# Substitutions in a nanobody against a Paenibacillus methyltransferase

Our target is a methyltransferase family protein from Paenibacillus taihuensis.

Target sequence, possibly a single domain: MKAMYRNIHRVLKTGGYSVMFDVHPFMRPFSGEAGTLEVVKPYDKTGPIGDVPRYRWRVQDFVNAIVSSGLSLARLEEMYAVDGTFWVDESDDDVKQPSQAELDSYCDWKSNPLAALPQWLAVRSVK

Starting nanobody, numbered sequentially along the chain: EVQLVESGGGVVQPGGSLRLSCVASRITSSNSIMAWYRQTPGNQRDWLATIFTGGNTAYADSVKGRFTVSRDNAKNTVYLQMNSLRPEDTALYYCRDGKYRYWGQGTLVTVSS

Folding the sequences together gives this model.
Amino acid sequence: MKAMYRNIHRVLKTGGYSVMFDVHPFMRPFSGEAGTLEVVKPYDKTGPIGDVPRYRWRVQDFVNAIVSSGLSLARLEEMYAVDGTFWVDESDDDVKQPSQAELDSYCDWKSNPLAALPQWLAVRSVK
Amino acid sequence: EVQLVESGGGVVQPGGSLRLSCVASRITSSNSIMAWYRQTPGNQRDWLATIFTGGNTAYADSVKGRFTVSRDNAKNTVYLQMNSLRPEDTALYYCRDGKYRYWGQGTLVTVSS
């Protein structure tokens, strides 16, 4: 990740910006199944993970990579899912899709405790 | 490949109670999220209740306080306890797999005087 932000700094014009948007790092320790907070890995296990491999960066890893590249952190936003589509597999059949009322129930943290935490992270950096 | 079979529907007087059952046949890993819906002719299916993996529940306002969803994991069965039934509760009732797109065939509930 540090190399990515060094390259962004090199190619941006003065006053230019970059936006990163990803699944919030607070979601990564959990299984991701709605209704449970089953922890399946430590927050600080950032990778490599699996055969590809994949990385699961922490919030600090994004911020520190930006700052060390010479970019300024302009804005960081932690956002919640607008409905349950974050947790539900996409269906090919419109008749079999969950109702909007069901999808909305996934956002009540008393029913789905994952909804108590943000699902998305957006980070804006400026040269 | 999950098959869902609803049962327990029937005819009941207003103010009465019924318990519906939804049995999932397992061939793959079990899905812990299950939902109940109902449908009247010419209308869309209405969501009623969901039971989540951790046992937490959610209800539509129209049934809150009257209907209770529960699960017996040993029998791989989800229940809908319906109390204080009203004529407007007359419908075909379905269970559905909350994570995958499987639906049961439905069980008919008729509430009439």

All the structures and binding effects we discuss are computed predictions, and none has been measured.

## A58H

We begin with A58H in the binder's CDR2, which is predicted to be harmful. The alanine only grazes target S105 and S111, and with histidine the model cannot place the nanobody with confidence. The ring may need more room than this spot offers. The starting design remains the running best.

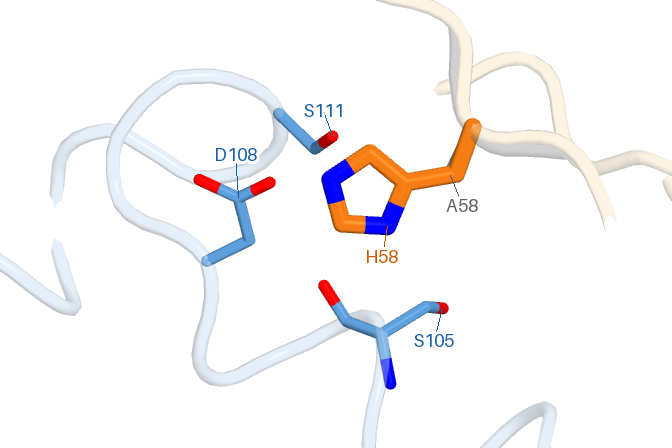
A58H laid onto the earlier pose near target S105, D108 and S111, with the old side chain gray, the new one orange and target residues blue. Throughout, dashed lines are the polar contacts of just the one model drawn; the text counts only contacts that most of the models share.

## N56Q

With N56Q, also in CDR2, the nanobody is far less likely to bind, by the model. The asparagine hydrogen-bonds to the backbone of target K110 and S111 and rests against S111. Glutamine keeps the amide but carries it one carbon farther out, perhaps too far for those bonds. No reliable pose emerges, so we keep N56.

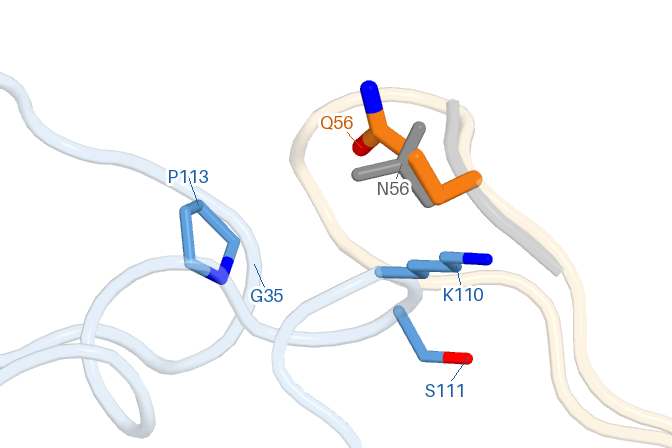
N56Q laid onto the earlier pose, beside target G35, K110, S111 and P113.

## R101N

R101N, in CDR3, is predicted to be helpful. The arginine lies against target S91, whereas the asparagine lightly touches S91, K96 and P98. These faint contacts hardly explain the gain, though removing a positive charge near target K96 may contribute. This variant becomes the running best.

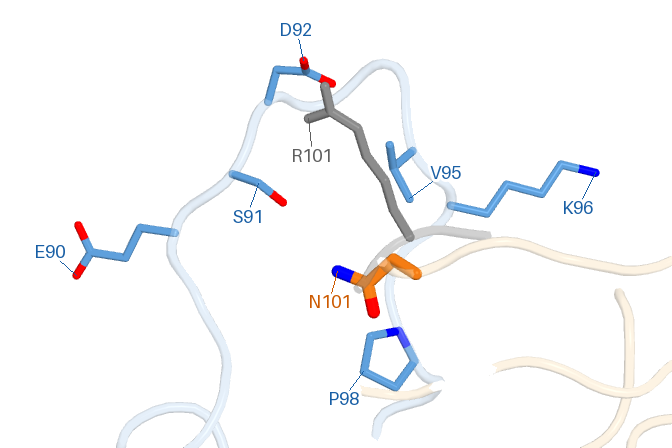
R101N among target E90, S91, D92, V95, K96 and P98.

## N31R

In CDR1, N31R is predicted to be harmless, but no real help. Old and new side chains alike just brush target E33, so the added charge finds no salt bridge. Elsewhere, binder N101 gains a hydrogen bond to the backbone of target K96. The running best keeps N31.

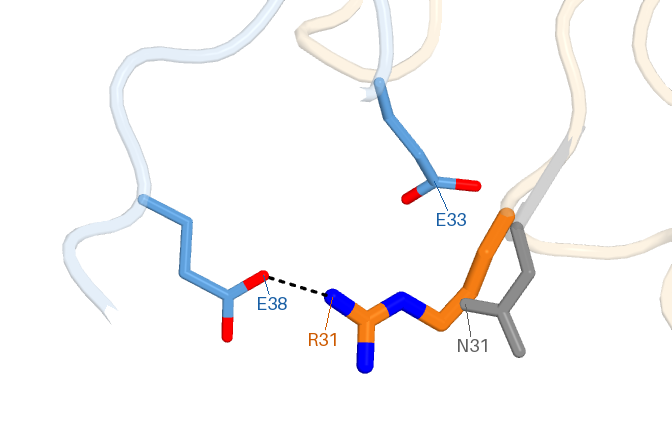
N31R with target E33 and E38.

## A58Y and R96Y

Pairing A58Y in CDR2 with R96Y in CDR3 has a strongly negative predicted effect. Binder R96 sits against target P98 and forms a salt bridge with E102, which a neutral tyrosine cannot do. The other tyrosine brings a large ring to where alanine skims target S105 and S111. Either could explain why the model finds no convincing pose, and both are dropped.

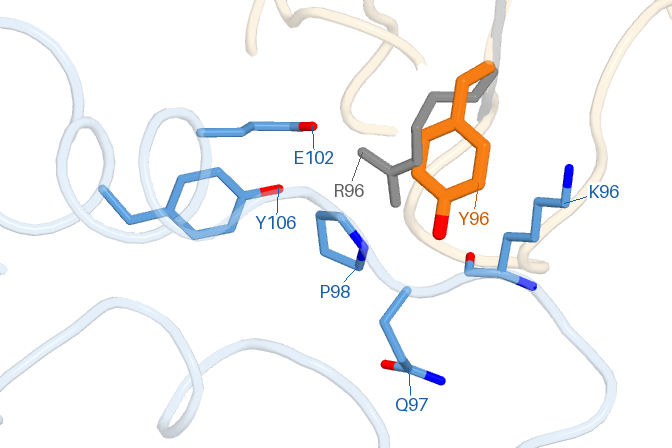
R96Y laid onto the earlier pose, near target K96, Q97, P98, E102 and Y106.

## N56Q

Now we see N56Q on the design carrying N101, and it is far inferior by the score. Asparagine's hydrogen bonds to the backbone of target K110 and S111 have no dependable replacement, since the pose is again uncertain. The running best is unchanged.

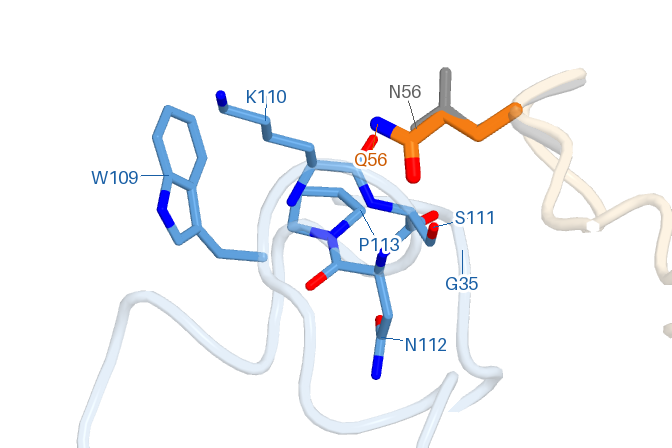
N56Q laid onto the earlier pose, with target G35, W109, K110, S111, N112 and P113.

## N101D

N101D in CDR3 is predicted to be very harmful. The asparagine makes only glancing contact with target S91, K96 and P98, yet aspartate, almost the same shape, leaves no trustworthy pose. It adds a negative charge and loses the amide's hydrogen-bond donor. Since asparagine outperforms both arginine and aspartate, we might infer that a neutral side chain suits this position. N101 stays.

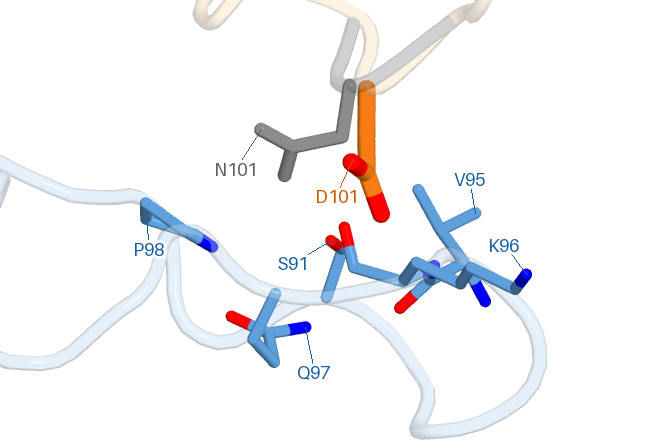
N101D laid onto the earlier pose, beside target S91, V95, K96, Q97 and P98.

## G54S

By the model, G54S in CDR2 makes binding less likely. The glycine forms a backbone-to-backbone hydrogen bond with target G35. Serine loses it and merely grazes G35, S111 and P113. Glycine permits close approaches and unusual backbone angles, and this bond may depend on that freedom. We retain G54.

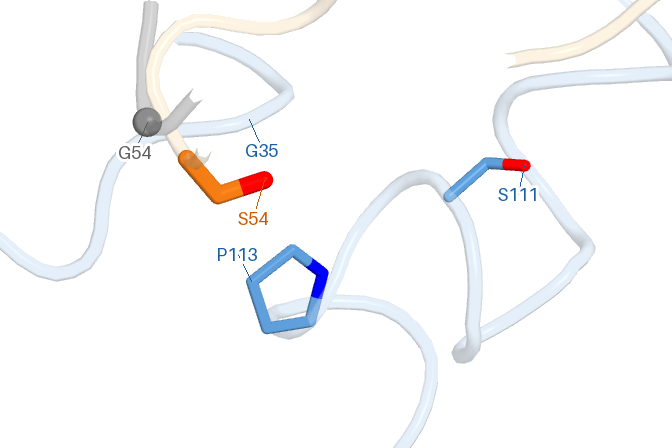
G54S next to target G35, S111 and P113.

## N56V and R96D

The variant with N56V in CDR2 and R96D in CDR3 is predicted to be much weaker, with both substitutions together proving very harmful in the model. Valine's side chain cannot hydrogen-bond to the backbone of target K110 and S111, and aspartate puts a negative charge where arginine pairs with target E102. No credible pose is found. We cannot divide the blame, and neither substitution is kept.

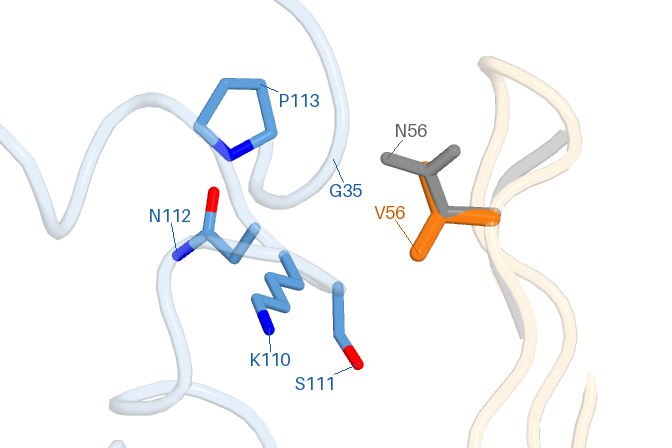
N56V laid onto the earlier pose, near target G35, K110, S111, N112 and P113.

## I33P

For I33P, at the end of CDR1, the predicted effect is positive. Both isoleucine and proline lean on target Y106, so the new contacts appear elsewhere. Binder R96 now presses against target E102, binder K99 forms a salt bridge with target E33, and binder N101 hydrogen-bonds to the backbone of target D89.

Proline restricts its own backbone while still offering a nonpolar face to an aromatic ring, and it may help settle the neighboring loops. The running best now carries P33 and N101.

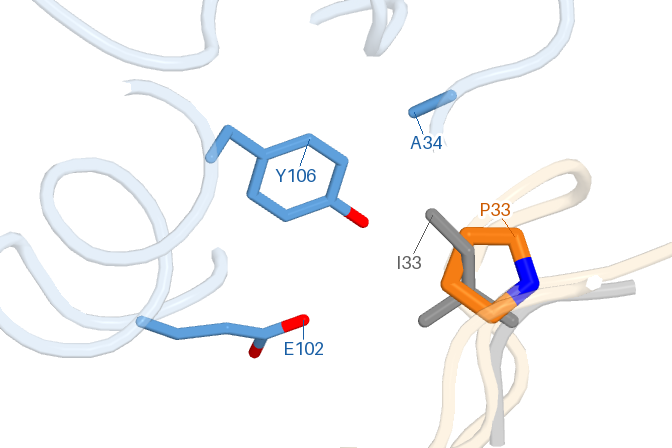
I33P with target A34, E102 and Y106.

## N56H and A58G

Together in CDR2, N56H and A58G are far inferior by the score. Histidine replaces the amide that bonds to the backbone of target K110 and S111 with a bulkier ring. Glycine removes the methyl group near target S105 and S111 and may loosen the backbone. With no firm pose, we cannot separate these effects, and the running best stands.

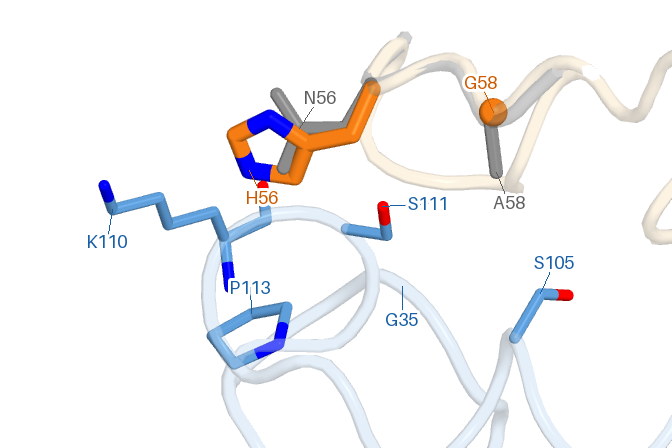
N56H and A58G laid onto the earlier pose, beside target G35, S105, K110, S111 and P113.

## N31R

On the design carrying P33, N31R leaves the nanobody about as likely to bind, by the model. Where asparagine brushes target E33, arginine now lies against it and forms salt bridges with E33 and E38. But binder T57 loses its backbone hydrogen bond to target S111, and binder N101 loses its bond to the backbone of target D89. Gains and losses may cancel, which is why we look at the whole interface. We stay with N31.

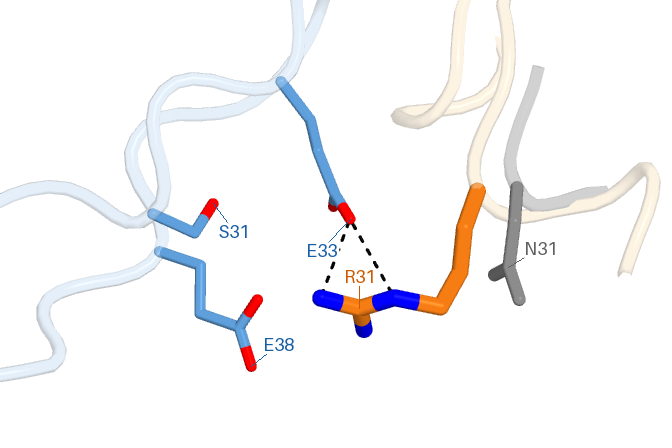
N31R near target S31, E33 and E38.

## N56Q

With P33 and N101 in place, N56Q is predicted to be very harmful. Once more, asparagine's bonds to the backbone of target K110 and S111 give way to an unresolved pose. The proline does not make the longer amide acceptable, and the running best keeps N56.

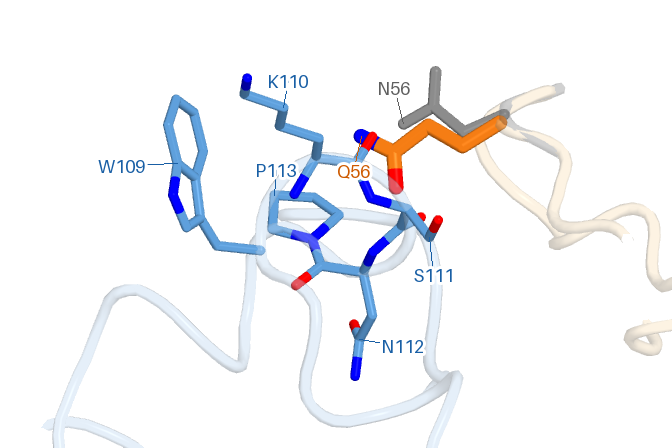
N56Q laid onto the earlier pose, with target W109, K110, S111, N112 and P113.

## N56Q and Y100H

N56Q combined with Y100H in CDR3 is superior by the score. The glutamine still rests on target S111, but it hydrogen-bonds to the backbone of G35 instead of K110 and S111. The histidine just reaches target D89, where the tyrosine has no lasting target contact.

Other contacts shift too. Binder F52 trades its contact with target G35 for one with S105, and framework R45 comes against target K96 despite their like charges. Binder T57 loses its bond to target S111, and binder K99 its salt bridge with target E33.

This variant differs from the previous one only by Y100H, so the histidine changes how the Q56 design fares. Its faint contact does not tell us why, and we have not seen Y100H alone. Both substitutions enter the running best.

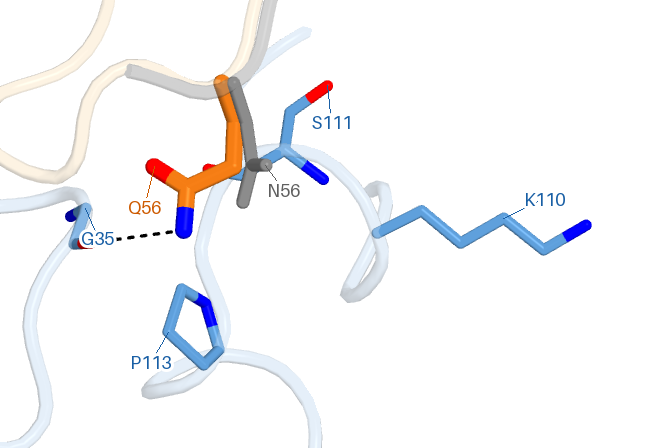
N56Q beside target G35, K110, S111 and P113.

## P33I and T50L

Combining P33I in CDR1 with T50L in CDR2 gives a strongly negative predicted effect. The proline against target Y106 reverts to isoleucine, while a threonine that skims target E102 becomes a larger, nonpolar leucine. The model loses confidence in the pose. Isoleucine is compatible with a pose in earlier designs, so crowding by leucine is plausible, but nothing isolates it. We keep P33 and T50.

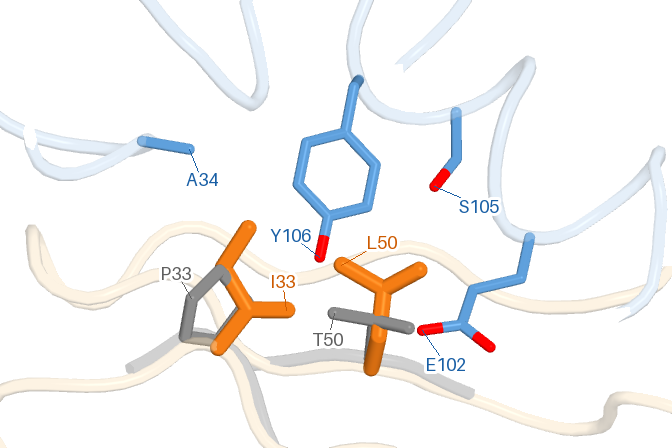
P33I and T50L laid onto the earlier pose, near target A34, E102, S105 and Y106.

## G54Y and Q56Y

With G54Y and Q56Y in CDR2, binding is far less likely, by the model. Binder G54 and Q56 both hydrogen-bond to the backbone of target G35, and Q56 also contacts S111. Two bulky rings may not fit so close to the target's loops, and no dependable pose results. Neither is carried forward.

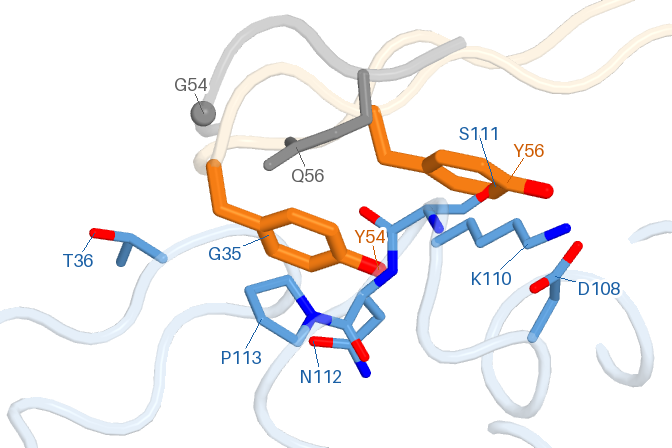
Q56Y and G54Y laid onto the earlier pose, with target G35, T36, D108, K110, S111, N112 and P113.

## The overall best design

The overall best carries I33P, N56Q, Y100H and R101N. It is far superior to the start by the score, although its predicted interface is only moderately confident.

Final sequence: EVQLVESGGGVVQPGGSLRLSCVASRITSSNSPMAWYRQTPGNQRDWLATIFTGGQTAYADSVKGRFTVSRDNAKNTVYLQMNSLRPEDTALYYCRDGKHNYWGQGTLVTVSS

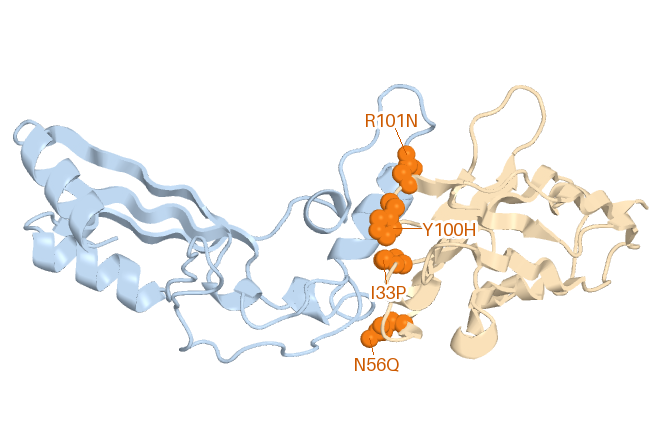
The whole final complex, with the target pale blue, the binder pale orange and the side chains that differ from the start as orange spheres.

## What this target wants from a binder

The predictions favor a CDR2 that fits closely against the target's E33 to T36 loop and S111. Binder T53, G54 and Q56 hydrogen-bond to that loop's backbone, while aromatic F52 lies across target A34, S105, Y106, S111 and N112. Glycine is preferred at binder position 54 and proline at 33, against target Y106. Position 56 favors an amide: asparagine, or glutamine when accompanied by H100.

The framework also contributes in the model. Binder Y37 hydrogen-bonds to target S99 and E102, W47 covers target A101, E102 and S105, and W103 contacts target K96. These aromatic residues are never varied, so their importance is inferred from contacts alone.

In CDR3, the modelled interface pairs binder R96 with target E102 and binder K99 with target D89, suggesting positive charges there, though R96 is never changed alone and K99 not at all. Position 101 favors neutral asparagine, which hydrogen-bonds to target S91 and the backbone of K96.

The predictions argue against bulk at binder positions 54 and 58, a charge at 101, and N56Q on its own. They also show no net reward for arginine at 31, even when it forms new salt bridges.